# Nanobody substitutions against a bacterial nucleotidyltransferase domain

A phenylalanine on a helix of the target, a bacterial polymerase beta nucleotidyltransferase domain-containing protein, was the landmark of this site, with a cluster of aspartates nearby. Nothing here was measured at the bench: every structure and outcome is a prediction.

Target sequence: MTCKLSINEKNMIKKRIKDILSSEEEVQKIVVFGSFLESDMPNDIDIAVFQNSSNDYLPLSMKYRRLLRGLLPTIPYDIVPIHFYAKGSFLEHIKTGDIIFER

Starting nanobody: QLQLQESGPGLVKPSETLSLTCTVSGGSISSDGYFWGWIRQPPGKGLEWIGYIFHNRRPYYNPSLENRVTISVDTSKNQFSLKLSSVTAADTAVYYCARGDLGHPSSGDDEYRGQGTLVTVSS

Structure prediction before any mutation:
């Protein structure tokens, strides 16, 4: 049975993501986007993590997934590490997201 | 050198499906940290992103087009494609395929585009 997420439940999820990931020093901004914002029954949680380290995409993705493991509801989540000064038209979708943390 | 080349019909009739292919050479479409997608520029207007895909993940589409657009990947041919259904004259534009780099800092340009191909929607 698919569970509906209340506004309070969504806010708790955002707070957990913020609290866990913002403790990493390279993390500058966190944005939640996609169906999590648009639906009471989202299929997944899309998380953009703007950061300023020199690390490659895959190690960062694996680190942030590991930090969140087991701490969110059973809804799948996608983590997209983005260099803080990255540019490109592909960032337009993320621009409409909810900024849950900004340093 | 990375090269992206658009191919497909330059003329499409209204209500039909626009279909384009991007052939990638000098790089692999399966590389991590890159997004692959389509951008268009209608005559006399600015660039509009259509959608992008990270290999082996679901595509992300511009909400204004998401009901009509499909982006897919063929890794064996190192190609990705665009299908835009139910076209109208408003879909006339120069279409570009592109690679976006979301990982390491660059010297200021994180998007690499092909030369573009004009697609005209006309009876």
């Amino acid at each position: 049975m698919t569970c509906k997420l209340s506004i309070n439940e969504k806010n708790m999820i955002k707070k957990r993501i913020k609290d866990i990931l913002s403790s990493e020093e390279e993390v500058q901004k966190i944005v939640v986007f996609g169906s999590f914002l648009e639906s009471d029954m989202p299929n997944d949680i899309d998380i953009a993590v703007f950061q300023n380290s020199s690390n490659d995409y895959l190690p960062l993705s694996m680190k942030y997934r590991r930090l969140l493991r087991g701490l969110l509801p059973t809804i799948p989540y996608d983590i997209v590490p983005i260099h803080f000064y990255a540019k490109g038209s592909f960032l337009e979708h993320i621009k409409t997201g909810d900024i849950i943390f900004e340093r | 050198q990375l090269q992206l080349q658009e191919s497909g019909p330059g003329l499409v009739k209204p209500s039909e499906t626009l279909s384009l292919t991007c052939t990638v050479s000098g790089g692999s479409i399966s590389s991590d940290g890159y997004f692959w997608g389509w951008i268009r520029q209608p005559p006399g207007k600015g660039l509009e992103w259509i959608g992008y895909i990270f290999h082996n993940r679901r595509p992300y589409y511009n909400p204004s087009l998401e009901n009509r657009v499909t982006i897919s990947v063929d890794t064996s041919k190192n190609q990705f494609s665009l299908k835009l259904s139910s076209v109208t004259a408003a879909d006339t534009a120069v279409y570009y395929c592109a690679r976006g780099d979301l990982g390491h800092p660059s010297s200021g340009d994180d998007e690499y585009r092909g030369q573009g191909t004009l697609v005209t929607v006309s009876s």

Numbering runs sequentially along each chain and follows no antibody scheme. The landmark, target Phe90, lay against binder Tyr52 and Ala98. The binder's CDR2 loop faced target Asp44, Asp46 and Asp78, while CDR3 followed the target from the strand at Ile82 through a loop to Ser89. Each design was made from and compared with the incumbent, the best design up to that point, and its substitutions were carried forward only if it replaced that incumbent.

## Design 1: Gly33Val

Gly33Val, in CDR1, was predicted to weaken binding. The glycine had only grazed target Tyr57, and the valine variant could not be placed reliably on the target. Glycine fits tight spaces and unusual backbone angles, and a branched valine may have suited neither.

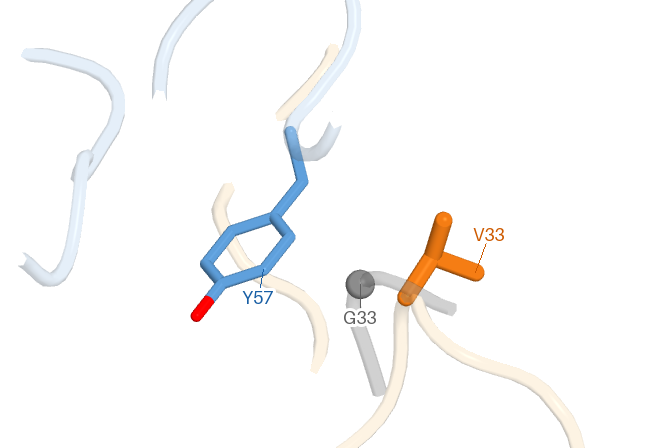
Gly33Val beside target Tyr57, with the old side chain in gray, the new one in orange and the target in blue. In every panel, a dashed line is a polar contact in that particular model; the description keeps to bonds found in a majority of the models.

## Design 2: Tyr52Lys

The CDR2 substitution Tyr52Lys scored below the incumbent. Tyrosine had rested against target Phe90, whereas lysine yielded no trustworthy model of the complex. A flexible, charged side chain was probably a poor replacement for a ring beside this hydrophobic residue.

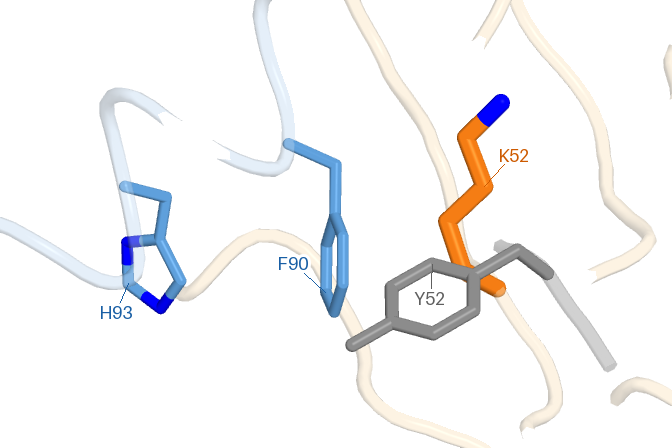
Tyr52Lys with target Phe90 and His93.

## Design 3: Tyr61Phe

Tyr61Phe, also in CDR2, was predicted to be neutral and was not kept. Tyrosine had brushed target His93, and phenylalanine made no persistent contact, so the hydroxyl appeared to contribute little.

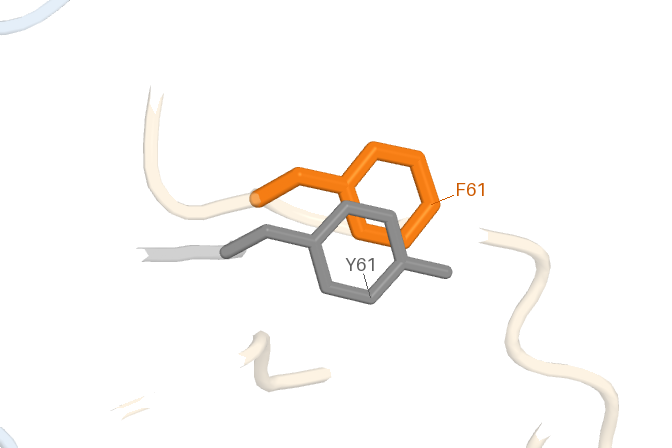
Tyr61Phe, with no target residue near enough to draw.

## Design 4: Glu111Tyr

In CDR3, Glu111Tyr was predicted to be deleterious. Glutamate had lain against target Gly88 and hydrogen-bonded to Ser89, but with tyrosine the binding arrangement became uncertain. A bulky ring presumably could not reproduce the carboxylate's fit at the start of the target helix.

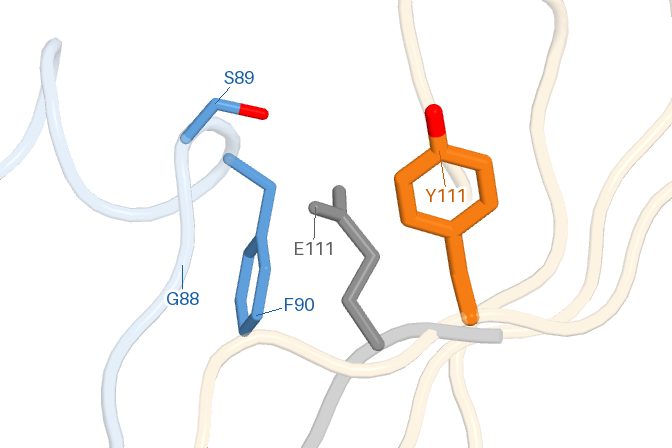
Glu111Tyr with target Gly88, Ser89 and Phe90.

## Design 5: Arg58Lys

Arg58Lys, in CDR2, was predicted to strengthen binding, and this design became the incumbent. Lysine kept arginine's salt bridges to target Asp44 and Asp46 and also packed against Asp44. Since the charge was unchanged, the gain may have come from a smaller charged tip fitting the acidic cluster better.

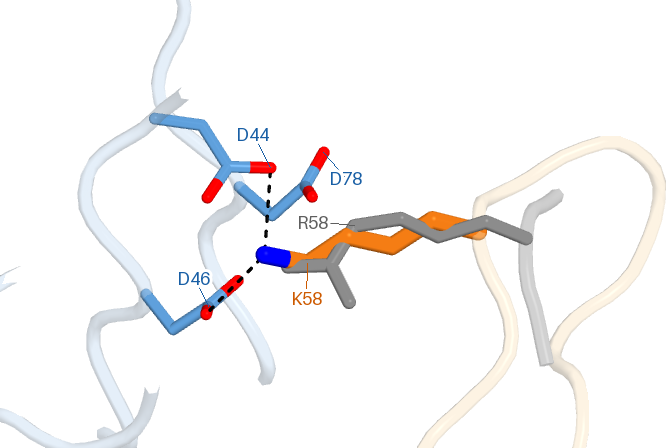
Arg58Lys with target Asp44, Asp46 and Asp78.

## Design 6: Asp32Tyr, Phe54Leu and Glu111Asp

Together, Asp32Tyr, Phe54Leu and Glu111Asp, one in each CDR, scored above the incumbent and were carried forward. Tyr32 packed against target Leu58, which aspartate had only skimmed. Leu54 touched target Val80 more lightly than phenylalanine had. Asp111 preserved glutamate's hydrogen bonds to target Ser89, although neighbouring binder Asp110 lost its bond to the backbone of target Lys87. The added aromatic packing was a plausible benefit, but this design could not apportion the credit.

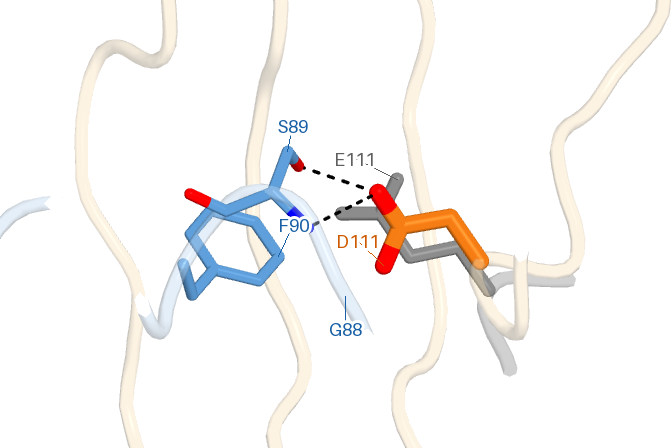
Glu111Asp with target Gly88, Ser89 and Phe90.

## Design 7: Asp110Pro

Asp110Pro, in CDR3, was predicted to weaken binding greatly. Aspartate had no stable target contact in this incumbent, so lost contacts did not explain why the variant lacked a reliable placement. Proline restricts the backbone and removes an amide hydrogen, which may have distorted the loop next to binder Asp111.

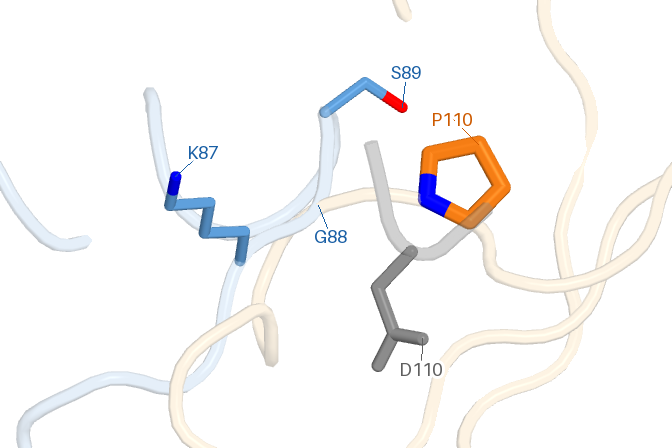
Asp110Pro laid onto the earlier design's pose, with target Lys87, Gly88 and Ser89.

## Design 8: Gly103Ser

The CDR3 substitution Gly103Ser was predicted to be beneficial and joined the incumbent. Glycine had grazed target His83, while serine lightly touched both His83 and Tyr57. Such faint contacts explained little, though serine may also have steadied the loop.

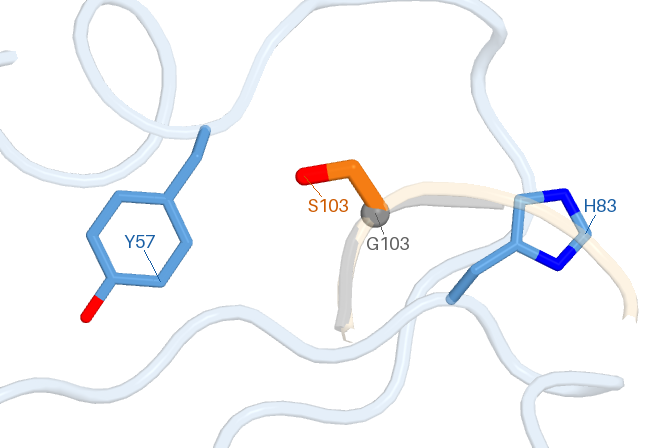
Gly103Ser with target Tyr57 and His83.

## Design 9: Gly33Val

On this background, Gly33Val scored far below the incumbent. Valine, like glycine, made only glancing contact with target Tyr57, but CDR2 contacts changed. The salt bridge to target Asp78 passed from binder Arg57 to Lys58, Arg57 left the vicinity of target Arg65, and binder Tyr60 lost its packing against target His93. The extra bulk in CDR1 may have shifted how the nanobody sat.

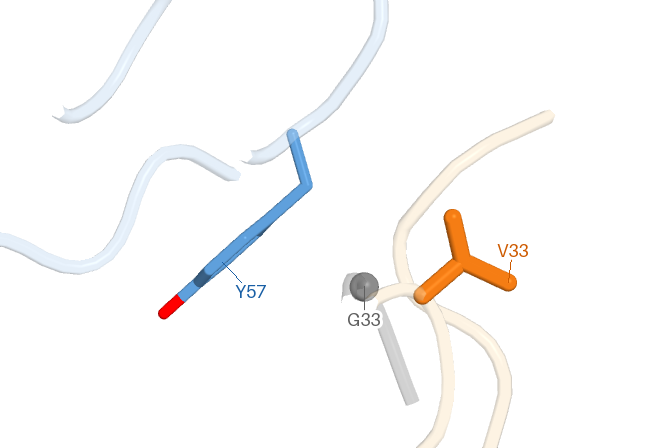
Gly33Val with target Tyr57.

## Design 10: Asp32 and Gly103 restored by Tyr32Asp and Ser103Gly

Tyr32Asp with Ser103Gly was predicted to be strongly deleterious. Tyrosine had packed against target Tyr57 and Leu58, whereas aspartate held no lasting contact, and glycine gave up serine's light touch on Tyr57. New contacts from binder Leu54 to target Tyr57 and from binder Lys58 to target Asp78 did not compensate. Design 8 had already favored serine, and the size of this loss suggested that Tyr32 mattered too.

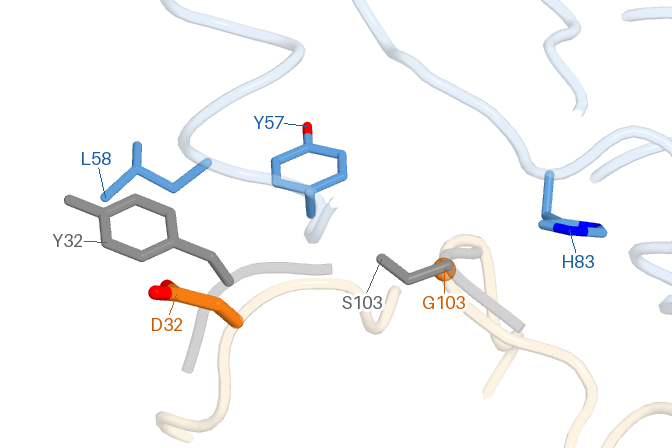
Tyr32Asp and Ser103Gly with target Tyr57, Leu58 and His83.

## Design 11: Tyr60Ile

Tyr60Ile, in CDR2, was predicted to weaken binding. Isoleucine still packed against target Phe33 and His93 but lost tyrosine's packing and hydrogen bond with Asp46. This position seemed to need the reach and polar tip of tyrosine as well as hydrophobic surface.

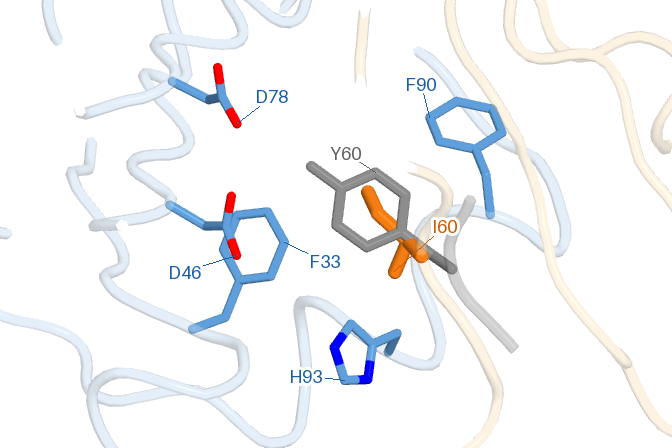
Tyr60Ile with target Phe33, Asp46, Asp78, Phe90 and His93.

## Design 12: Tyr52His and Ser103Arg

The design combining Tyr52His and Ser103Arg scored far below the incumbent. Histidine still met target Phe90, and arginine gained a salt bridge to target Asp56 and packing against Tyr57, while binder Leu54 lost contact with target Val80. These contacts did not readily explain so large a drop. The smaller, more polar ring may have covered Phe90 poorly, or arginine may have crowded its neighbours.

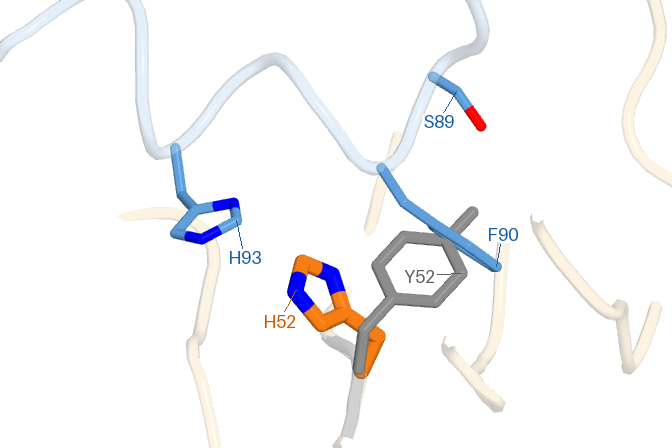
Tyr52His with target Ser89, Phe90 and His93.

## Design 13: Pro105Asn

Pro105Asn, in CDR3, was predicted to be deleterious. Proline had rested on target His83 and Tyr85, and asparagine made no consistent contact. The salt bridge to target Asp78 again moved from binder Arg57 to Lys58. Proline probably supplied both a nonpolar surface and a useful constraint on the loop.

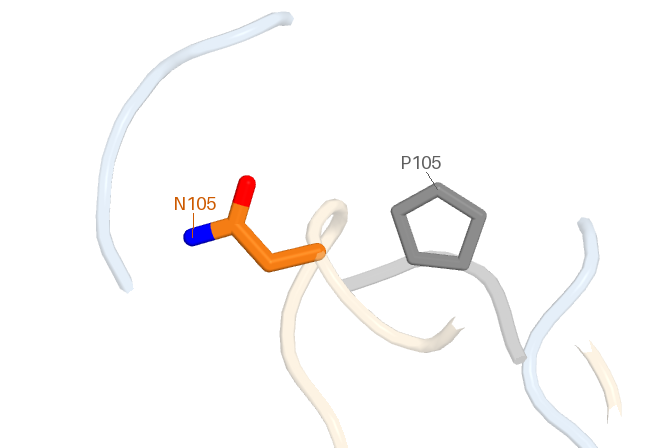
Pro105Asn, with the old binder laid onto the new pose and no target residue near enough to draw.

## Design 14: Gly33Tyr, Leu102Ile and Asp110Leu

Gly33Tyr, Leu102Ile and Asp110Leu were jointly predicted to weaken binding greatly, and no dependable complex emerged. Leu102 had packed against target Ile82 and shared a backbone hydrogen bond with His83. Gly33 had only brushed target Tyr57, as Asp110 had target Lys87 and Gly88. Bulk at position 33 was a reasonable suspect given the valine results, but either CDR3 substitution could also have done harm.

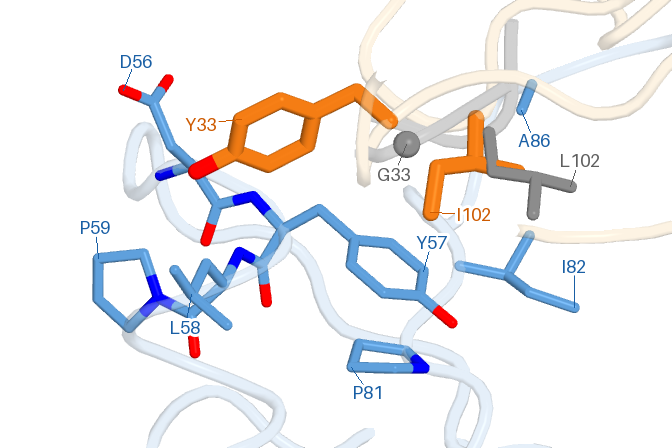
Leu102Ile and Gly33Tyr laid onto the earlier design's pose, with target residues including Tyr57, Leu58, Pro81 and Ile82.

## Design 15: Leu54Phe and Asp111Glu

Restoring two starting residues through Leu54Phe and Asp111Glu scored below the incumbent. Phenylalanine contacted target Tyr57 as well as Val80, glutamate kept both hydrogen bonds to target Ser89, and binder Lys58 gained a salt bridge to target Asp78. The contacts therefore did not account for the loss. At least one of the smaller residues apparently fitted better, but the pair could not be separated.

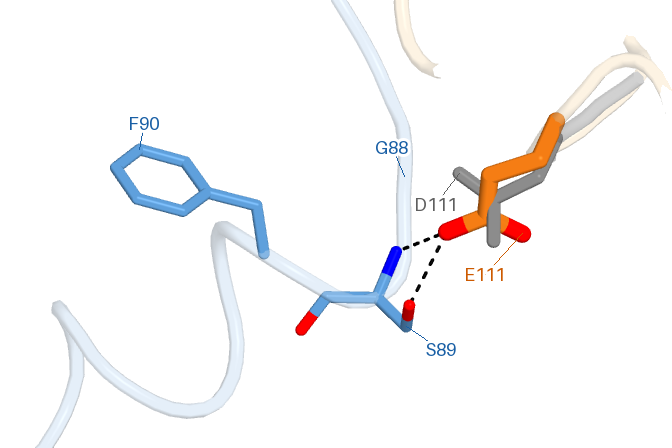
Asp111Glu with target Gly88, Ser89 and Phe90.

## Design 16: Leu54Pro and Asp101Leu

Leu54Pro in CDR2 with Asp101Leu in CDR3 was predicted to be highly deleterious. Leu54 had lain against target Val80, and Asp101 had skimmed target Ala86 and Lys87. The variant's position on the target was uncertain. Proline may have disturbed the CDR2 backbone, or losing the aspartate may have reshaped CDR3.

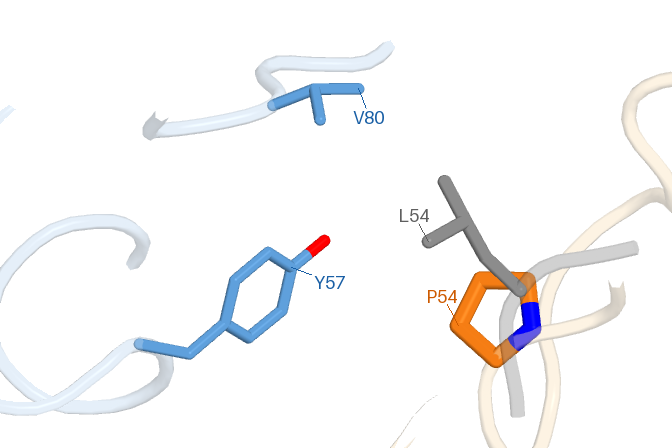
Leu54Pro with target Tyr57 and Val80.

## Design 17: Arg57Tyr and Leu102Met

Arg57Tyr in CDR2 with Leu102Met in CDR3 was predicted to strengthen binding, and both were kept. Methionine retained leucine's packing against target Ile82 and backbone bond to His83, and its longer, flexible chain also reached target Tyr57 and Val80.

The binder's new Tyr57 made no steady contact. However, removing the arginine ended a close approach to the like-charged target Arg65, and binder Lys58 took over the salt bridge to target Asp78. Better packing and reduced repulsion were both plausible causes, although similar charge rearrangements had accompanied losses in designs 9 and 13.

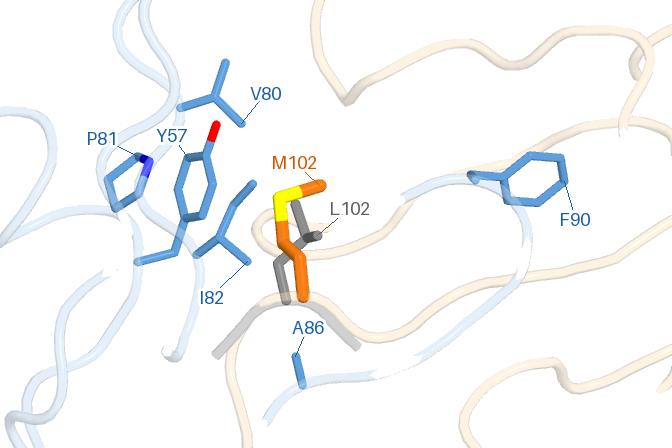
Leu102Met with target residues including Tyr57, Val80, Ile82 and Phe90.

## Design 18: Gly33Val

Gly33Val scored far below the updated incumbent. Glycine had still only grazed target Tyr57, and valine gave no convincing bound arrangement. Losses on three backgrounds suggested that CDR1 needed glycine's small size or backbone freedom.

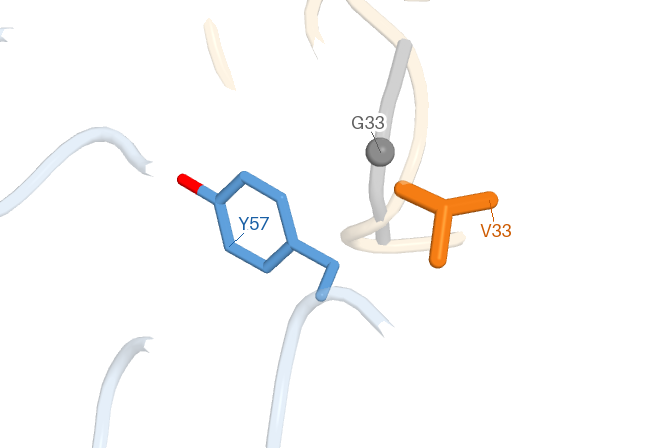
Gly33Val laid onto the earlier design's pose, with target Tyr57.

## The resulting nanobody

Design 17 was the best overall, scoring far above the start with a confidently predicted interface. It carried Asp32Tyr, Phe54Leu, Arg57Tyr, Arg58Lys, Leu102Met, Gly103Ser and Glu111Asp.

Final sequence: QLQLQESGPGLVKPSETLSLTCTVSGGSISSYGYFWGWIRQPPGKGLEWIGYILHNYKPYYNPSLENRVTISVDTSKNQFSLKLSSVTAADTAVYYCARGDMSHPSSGDDDYRGQGTLVTVSS

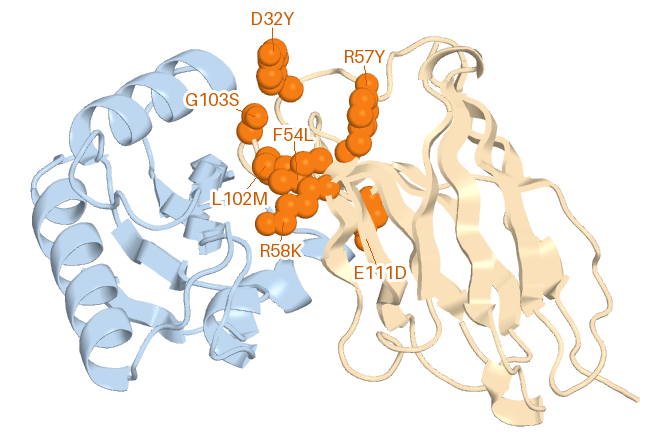
The whole final complex, with the target in pale blue, the binder in pale orange and side chains that differ from the start as orange spheres.

## What this target wants from a binder

The predictions favored aromatic and nonpolar cover for target Phe90, supplied by binder Phe35, Ile39, Trp49, Tyr52 and Ala98. At the acidic cluster they favored lysine at binder position 58, which finally bridged all three aspartates, and tyrosine at 60, which hydrogen-bonded to target Asp46. The hydrophobic patch of target Tyr57, Leu58, Val80 and Ile82 was best served by binder Tyr32, Leu54 and Met102, although these, like the uncharged residue at binder position 57, were tested only in combinations.

Along CDR3, the favored design paired the backbones of positions 102 and 106 with target His83 and Tyr85. It also had serine at 103, proline at 105 and a carboxylate at 111 for target Ser89.

The predictions disfavored bulk at binder position 33, lysine at 52, isoleucine at 60, proline at 110 and tyrosine at 111. Some of the largest losses arose at positions with almost no target contact, which suggested that preserving loop shape mattered as much as adding interactions.